The starting design was a 76-residue helical minibinder that sat with its third and fourth helices against Mini-ribonuclease 3 from Cyanophyceae.

Target sequence: MPLEGLLCPTQGLAQYSEQQLRSLSPLALAYIGDAVFELFVRSRLLWPPQQVRTFHRQVVSHVRAEQQAQYLECLQPYLSAAEKDILRRARNAASGRKVRASLRDYRQATALEALLGYLYLTDAQRLIEILSYLPITPEVIPAEATQP

Starting design: MSLREQAEEAARRGDLARFREVARAIGREMKRRGLTGDEAIDEAMRFLKHLYRPYFIYQGDEREFVEILEEFLAEL

Computed backbone of the complex, before any changes:
Amino acid sequence: MPLEGLLCPTQGLAQYSEQQLRSLSPLALAYIGDAVFELFVRSRLLWPPQQVRTFHRQVVSHVRAEQQAQYLECLQPYLSAAEKDILRRARNAASGRKVRASLRDYRQATALEALLGYLYLTDAQRLIEILSYLPITPEVIPAEATQP
Amino acid sequence: MSLREQAEEAARRGDLARFREVARAIGREMKRRGLTGDEAIDEAMRFLKHLYRPYFIYQGDEREFVEILEEFLAEL
Repeated sequence: MPLEGLLCPTQGLAQYSEQQLRSLSPLALAYIGDAVFELFVRSRLLWPPQQVRTFHRQVVSHVRAEQQAQYLECLQPYLSAAEKDILRRARNAASGRKVRASLRDYRQATALEALLGYLYLTDAQRLIEILSYLPITPEVIPAEATQP
Repeated sequence: MSLREQAEEAARRGDLARFREVARAIGREMKRRGLTGDEAIDEAMRFLKHLYRPYFIYQGDEREFVEILEEFLAEL
């Protein structure tokens, strides 16, 4: 799996204690998860070859906050209670005064990023599994594509 | 110096108060130019996020970044 080649320096499961993980801010987790998700999307869309402008535009359409909020909604049925708790903590850390529509998508996107960052640090196999549920173009396809 | 360059410099210097002022100024300029569609707003928010996180992440306040975004949006 391409994501396995991206393994963080903390290789293996449970590199951090529960106490260490709880001390990481949701923003720090989201910072990691932003990179993880972007790399996944770029890798998923790299084939077939396209003009760089077109490729970039497709990647942006998947990583923008509105789309990430929709992806988080797609994931809800697959998430464990512990994973949902991570989402809740990330959204609570981003709680502000009044909720605006554009900030709602940002908070949801940040929660997704925090979850992905958490899984990147703790459970690479689960990370890969979670990402596999997202409706992003399947891996490089010399002969076939996902059905319309 | 463009507003984009001013935000980059504030972030590089770790000057959170200045970064916050520039974010509001970006919102005012976008309003003045009619750049108020969802795609333009999302692009600006991503720009601010990608500056804030690497330079201010260990100052440690996600709520402060949300407040900065609220202030930016309030100018639109």

All structures, and every gain or loss in binding, were computed rather than measured.

On binder helix 3, Lys49 and Arg53 formed salt bridges within an acidic patch (target Asp34 and Glu113), while Tyr52, Pro54 and Ile57 covered a largely nonpolar one (target Leu27, Ala28 and Tyr31). On helix 4, Phe65, Val66, Leu69 and Leu73 lay along the surface formed by target Leu103 and Tyr106. Below, target residues are labelled as such, and all others belong to the binder.

## Candidate 1

Modelling placed p.Glu62Arg with p.Leu69Tyr far below the starting design. Glu62 had rested against target Leu27, Ala93 and Ala94, and Leu69 against target Leu103 and Tyr106. The candidate could not be positioned reliably. Added bulk or the charge reversal may have been responsible.

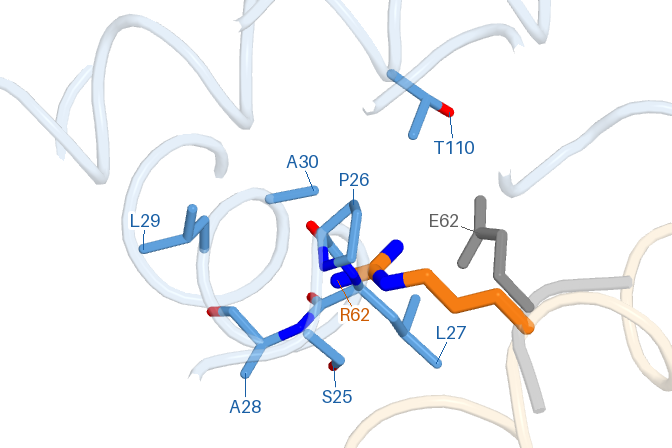
Substitution p.Glu62Arg overlaid on the earlier pose, with the old side chain gray, the new one orange, and target residues including Leu27 and Thr110 blue. Throughout, dashed lines are the polar contacts of just the one model drawn; some don't hold up in repeat predictions, and the text doesn't count them.

## Candidate 2

For p.Lys31Arg with p.Ala74Asp, predicted affinity was much higher. Position 31, on helix 2, made no lasting contact with either side chain. Ala74 had only grazed target Arg100, whereas Asp74 formed a salt bridge with it, and Glu67 gained another with target Arg97. An acid plausibly suited this basic loop, although neither substitution was tested alone. This candidate became the working design.

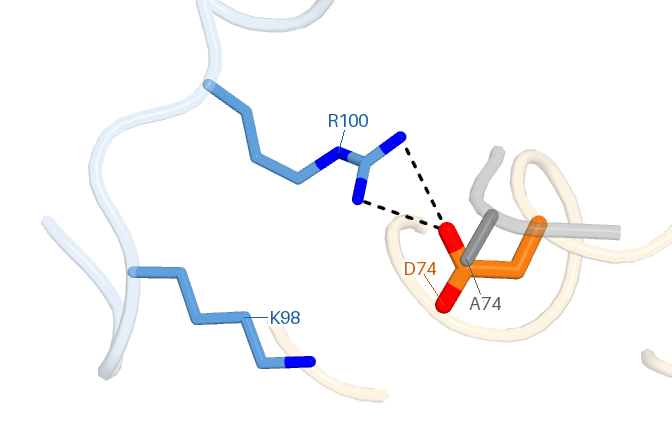
Substitution p.Ala74Asp beside target Lys98 and Arg100.

## Candidate 3

The p.Arg63Glu candidate was expected to bind much more weakly than the working design. Arg63 had lightly touched target Asn92, Ala93 and Gly96, while glutamate kept no stable contact. Packing was also lost between Arg53 and target Leu27, and between Val66 and target Tyr106, suggesting a disturbance beyond the substituted site.

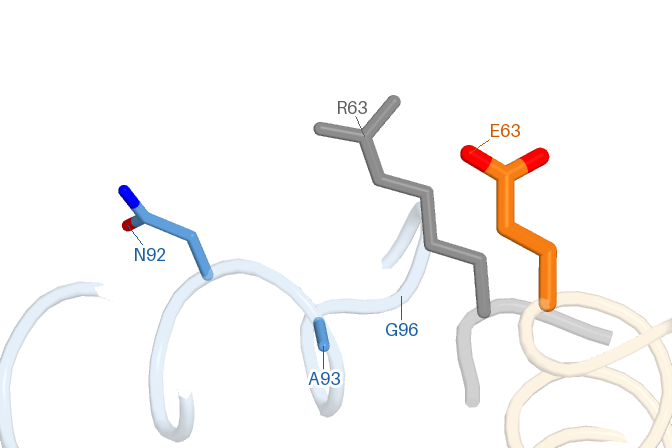
Substitution p.Arg63Glu with target Asn92, Ala93 and Gly96.

## Candidate 4

Carrying p.Arg53Val and p.Pro54Tyr, the binder was predicted to be far weaker. Arg53 had stretched across target Leu27, Ala30 and Tyr31 and paired with target Glu113. The short, uncharged valine retained only target Tyr31, which Tyr54 met more loosely than proline had. Lys49 and His50 also lost their bonds to target Asp34, so disruption of the polar network was a likely cause.

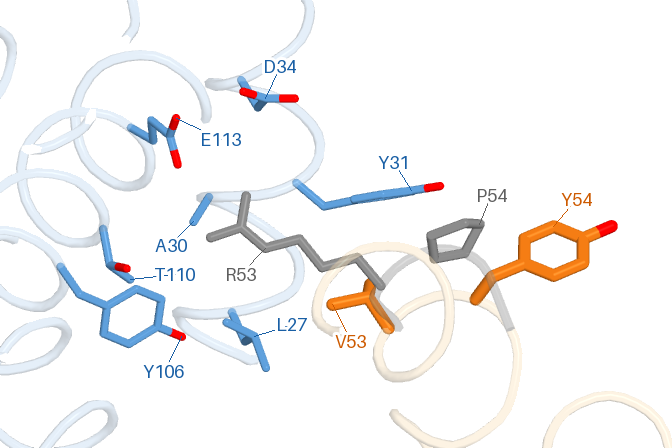
Substitutions p.Arg53Val and p.Pro54Tyr with target Leu27, Tyr31, Asp34 and Glu113.

## Candidate 5

With p.Leu73Ile and p.Asp74Glu, modelled binding dropped sharply. Ile73 still lay against target Leu103, and Glu74 paired with target Lys98 as well as target Arg100. These local contacts did not explain the drop, although Arg53 lost its packing with target Leu27, as did Val66 with target Tyr106.

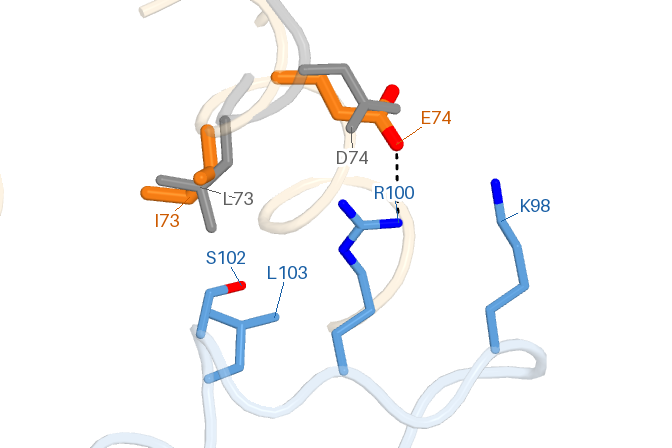
Substitutions p.Leu73Ile and p.Asp74Glu with target Lys98, Arg100 and Leu103.

## Candidate 6

Computation ranked p.Leu69Pro with p.Leu73Met far below the working design. Both leucines had contacted target Leu103, and Leu69 also met target Tyr106. No dependable binding arrangement emerged. Proline lacks the backbone hydrogen that a helix uses for bonding and may have distorted helix 4, but its effect was not isolated.

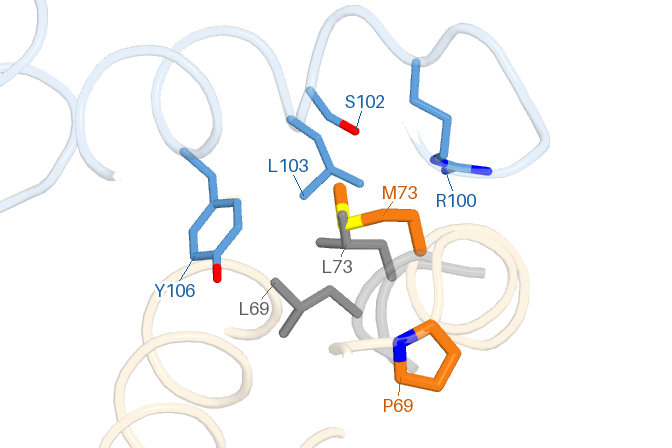
Substitutions p.Leu69Pro and p.Leu73Met overlaid on the earlier pose, near target Leu103 and Tyr106.

## Candidate 7

Predicted affinity for p.Ile57Arg was much lower. Isoleucine had covered target Leu27, Ala28 and Tyr31, whereas arginine merely brushed the first of these. A long, charged side chain was probably a poor match for this nonpolar patch.

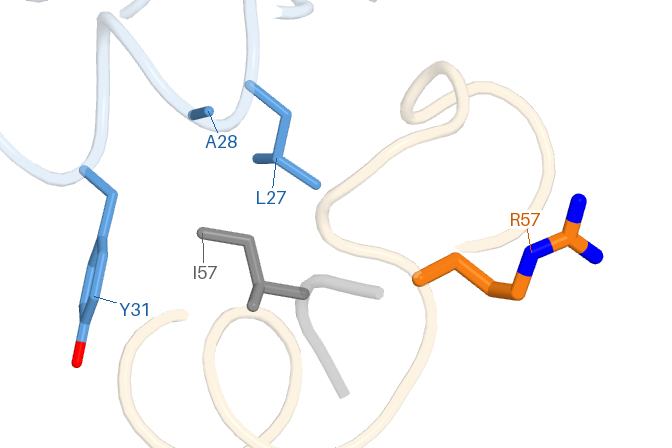
Substitution p.Ile57Arg with target Leu27, Ala28 and Tyr31.

## Candidate 8

The p.Val66Ile candidate was expected to show far weaker binding. Valine had fitted against target Ala94, Gly96 and Tyr106. Isoleucine kept the first but exchanged the others for target Leu103. Glu67 lost its salt bridge to target Arg97, while Glu70 gained one to target Arg100. The site appeared to have little room for even one extra carbon.

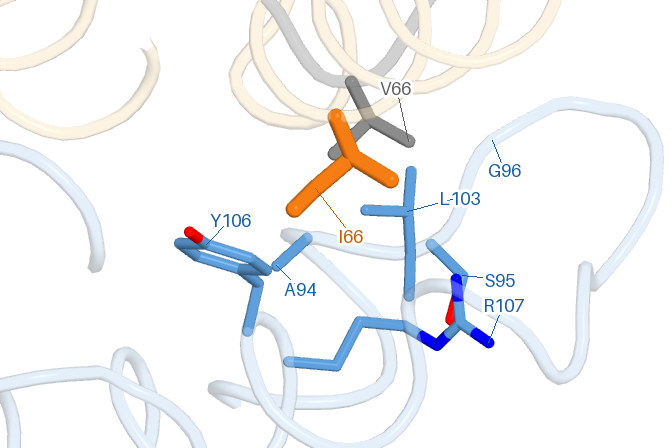
Substitution p.Val66Ile among target Ala94, Gly96, Leu103 and Tyr106.

## Candidate 9

Carrying p.Gly37Ser and p.Tyr58Phe, the binder was predicted to be stronger. Neither position 37, in a loop, nor position 58, on helix 3, touched the target consistently before or after, so any effect was presumably indirect. Elsewhere, Met45 gained contact with target Ser102, Lys49 with target Tyr106, and the Leu73 backbone hydrogen-bonded to target Arg100. Salt bridges from Arg46 to target Glu38 and from Glu67 to target Arg97 disappeared. Both substitutions entered the working design.

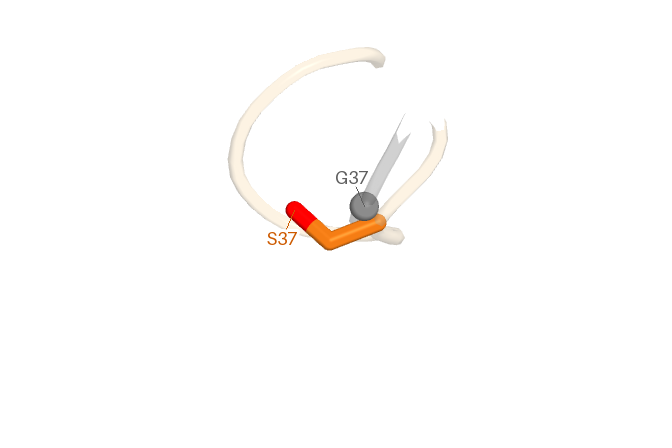
Substitution p.Gly37Ser, with no target residue near enough to draw.

## Candidate 10

After p.Met45Asn and p.Asp74Trp, computed binding fell steeply, and no credible complex was obtained. Met45 had leaned on target Ser102, and Asp74 had paired with target Lys98 and Arg100. Tryptophan could not supply those salt bridges, though the shorter, polar asparagine may also have contributed.

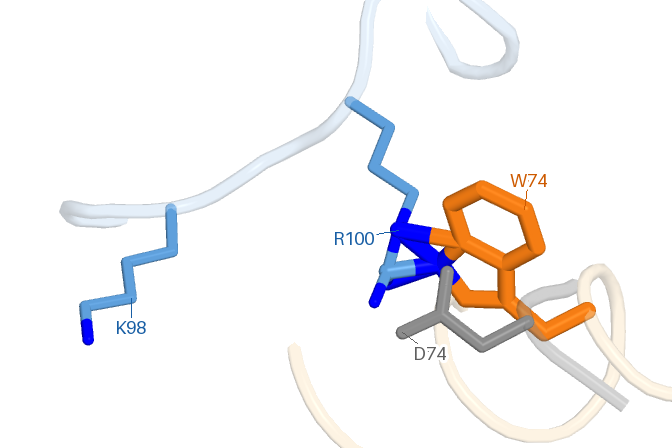
Substitution p.Asp74Trp beside target Lys98 and Arg100.

## Candidate 11

Modelling put p.Ile57Ala below the working design. Alanine touched target Leu27 in place of target Ala28 and Tyr31, and neighbouring Phe58 took up the contact with target Ala28. A methyl group probably covered too little of the patch, although it kept the site nonpolar.

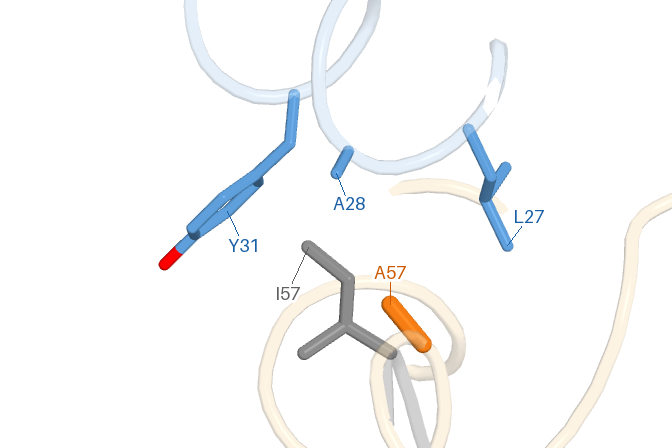
Substitution p.Ile57Ala with target Leu27, Ala28 and Tyr31.

## Candidate 12

For p.Glu70Ala, predicted affinity was far lower. Glu70 had hydrogen-bonded to the backbone of target Arg97 and Lys98, whereas alanine only skimmed target Arg97 and Leu103. Asp74 also lost target Lys98, and Leu73 lost target Leu103. The carboxylate may therefore have held the target loop in place for its neighbours.

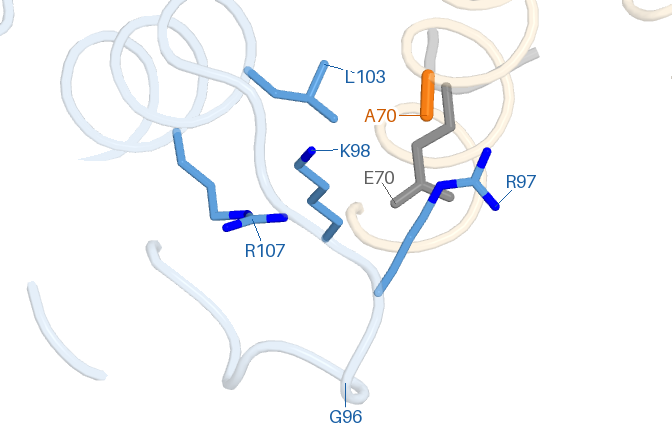
Substitution p.Glu70Ala near target Arg97, Lys98 and Leu103.

## Candidate 13

The p.Met45Gln candidate was expected to bind less well. Methionine's packing against target Ser102 gave way to a marginal contact with target Leu103. Arg63 gained contacts with target Ser95 and Gly96, but Glu70 and Leu73 lost their hydrogen bonds to the same loop. The more polar side chain may have altered how that loop was seated.

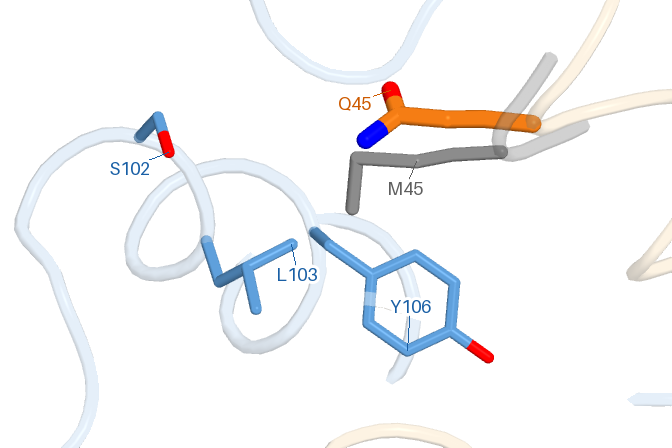
Substitution p.Met45Gln with target Ser102, Leu103 and Tyr106.

## Candidate 14

Bearing p.Ile41His and p.Asp74Trp, the binder was predicted to be much weaker, and its placement was uncertain. Ile41 had scarcely reached target Ser102, while Asp74 had bridged target Lys98 and Arg100. This second poor result with Trp74 cast suspicion on the loss of the acid, although another substitution accompanied it each time.

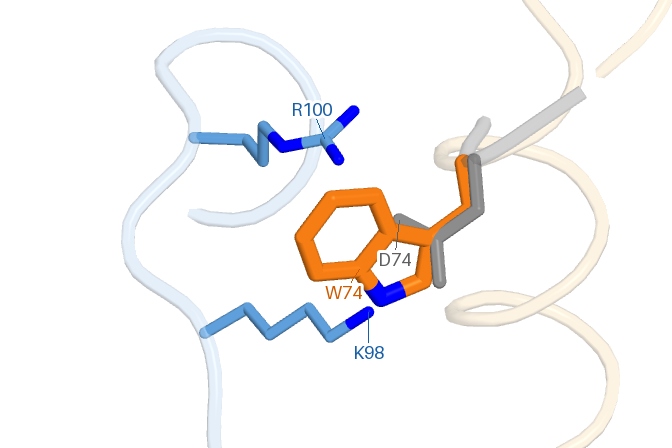
Substitution p.Asp74Trp overlaid on the earlier pose, beside target Lys98 and Arg100.

## Candidate 15

With p.Ile57Leu, modelled binding rose. Leucine kept isoleucine's contacts with target Ala28 and Tyr31 and added target Leu27, while Glu62 gained packing against target Thr110. The two side chains are equal in size, so branching farther from the backbone probably fitted the patch better. The substitution was carried forward.

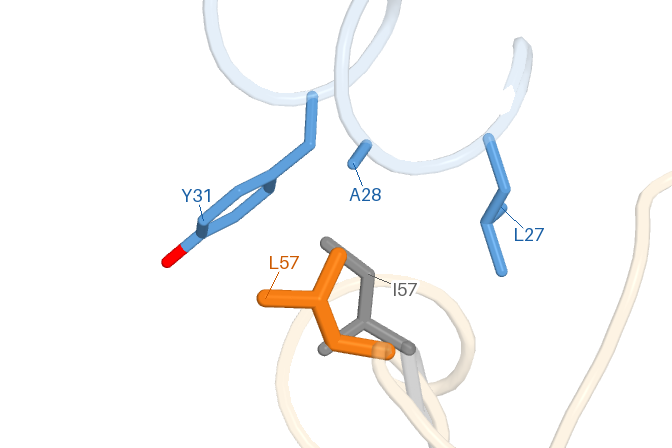
Substitution p.Ile57Leu with target Leu27, Ala28 and Tyr31.

## Candidate 16

Computation placed p.Arg46Lys with p.Asp74Glu far below the working design. Position 46 stayed at the fringe of the interface, near target Val63. Glu74 kept the salt bridge to target Lys98 but not to target Arg100, and Asp42 lost its hold on target Arg64 and Ala65. Both charges were conserved, which suggested that side-chain geometry mattered at one site or both.

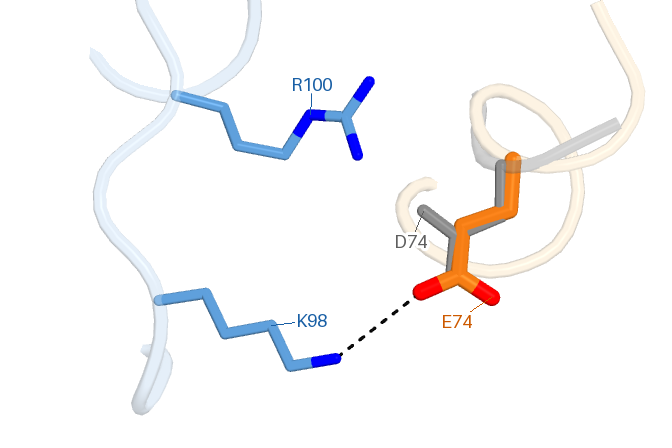
Substitution p.Asp74Glu beside target Lys98 and Arg100.

## Candidate 17

Predicted affinity for p.Asp42Leu was much lower, with no well-defined complex. Asp42 had lain against target Arg64 and hydrogen-bonded to the backbone of target Ala65. Leucine's side chain offers neither a hydrogen-bond acceptor nor a complementary charge, so a polar anchor was probably lost.

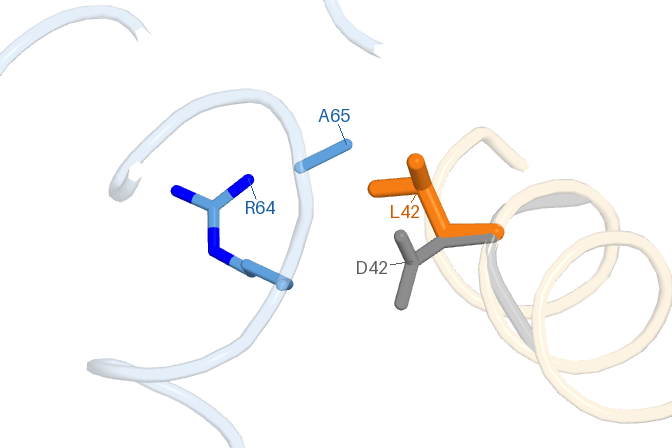
Substitution p.Asp42Leu overlaid on the earlier pose, near target Arg64 and Ala65.

## Candidate 18

The candidate combining p.Glu62Leu and p.Asp74Gly was expected to bind far more weakly and could not be placed with confidence. Glu62 had nestled among target Leu27, Ala93, Ala94 and Thr110 and hydrogen-bonded to target Tyr106. Leucine could not make that bond, nor glycine the salt bridges of Asp74. Either loss may have mattered.

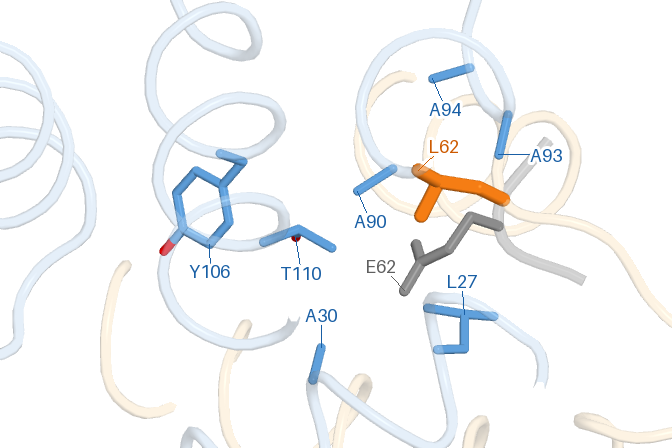
Substitution p.Glu62Leu among target Leu27, Ala93, Tyr106 and Thr110.

## The final design and the target's preferences

Candidate 15 was the best design overall, with predicted binding far above that of the start. It carried p.Lys31Arg, p.Gly37Ser, p.Ile57Leu, p.Tyr58Phe and p.Ala74Asp, and its interface was modelled with confidence.

Final design: MSLREQAEEAARRGDLARFREVARAIGREMRRRGLTSDEAIDEAMRFLKHLYRPYFLFQGDEREFVEILEEFLDEL

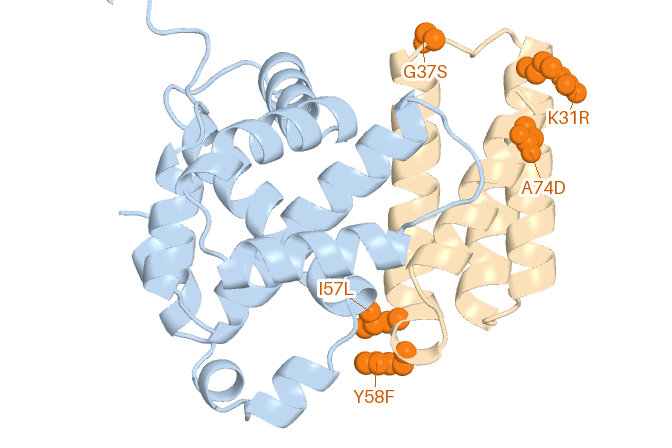
The final complex, with the target pale blue, the binder pale orange, and side chains that differ from the start as orange spheres.

On helix 3, the predictions favored keeping Lys49, His50 and Arg53 opposite the target's acidic patch, with an aspartate anchor at position 42. Methionine was preferred to glutamine at position 45. The nonpolar patch was best served by leucine at position 57, ahead of isoleucine, which in turn outperformed small alanine and charged arginine.

On helix 4, they favored a close-fitting nonpolar face of Phe65, Val66, Leu69 and Leu73 against target Leu103 and Tyr106, with Glu62 and Arg63 retained beside it. The target's basic loop was best met by acids: glutamate at position 70 for its backbone, and aspartate at position 74 for target Lys98 and Arg100.

Single substitutions argued against extra bulk at position 66, charge reversal at 63, and removal of the acid at 42 or 70. Paired substitutions argued, less directly, against proline within helix 4 and against replacing Arg53, Glu62 or Asp74, the last even with glutamate.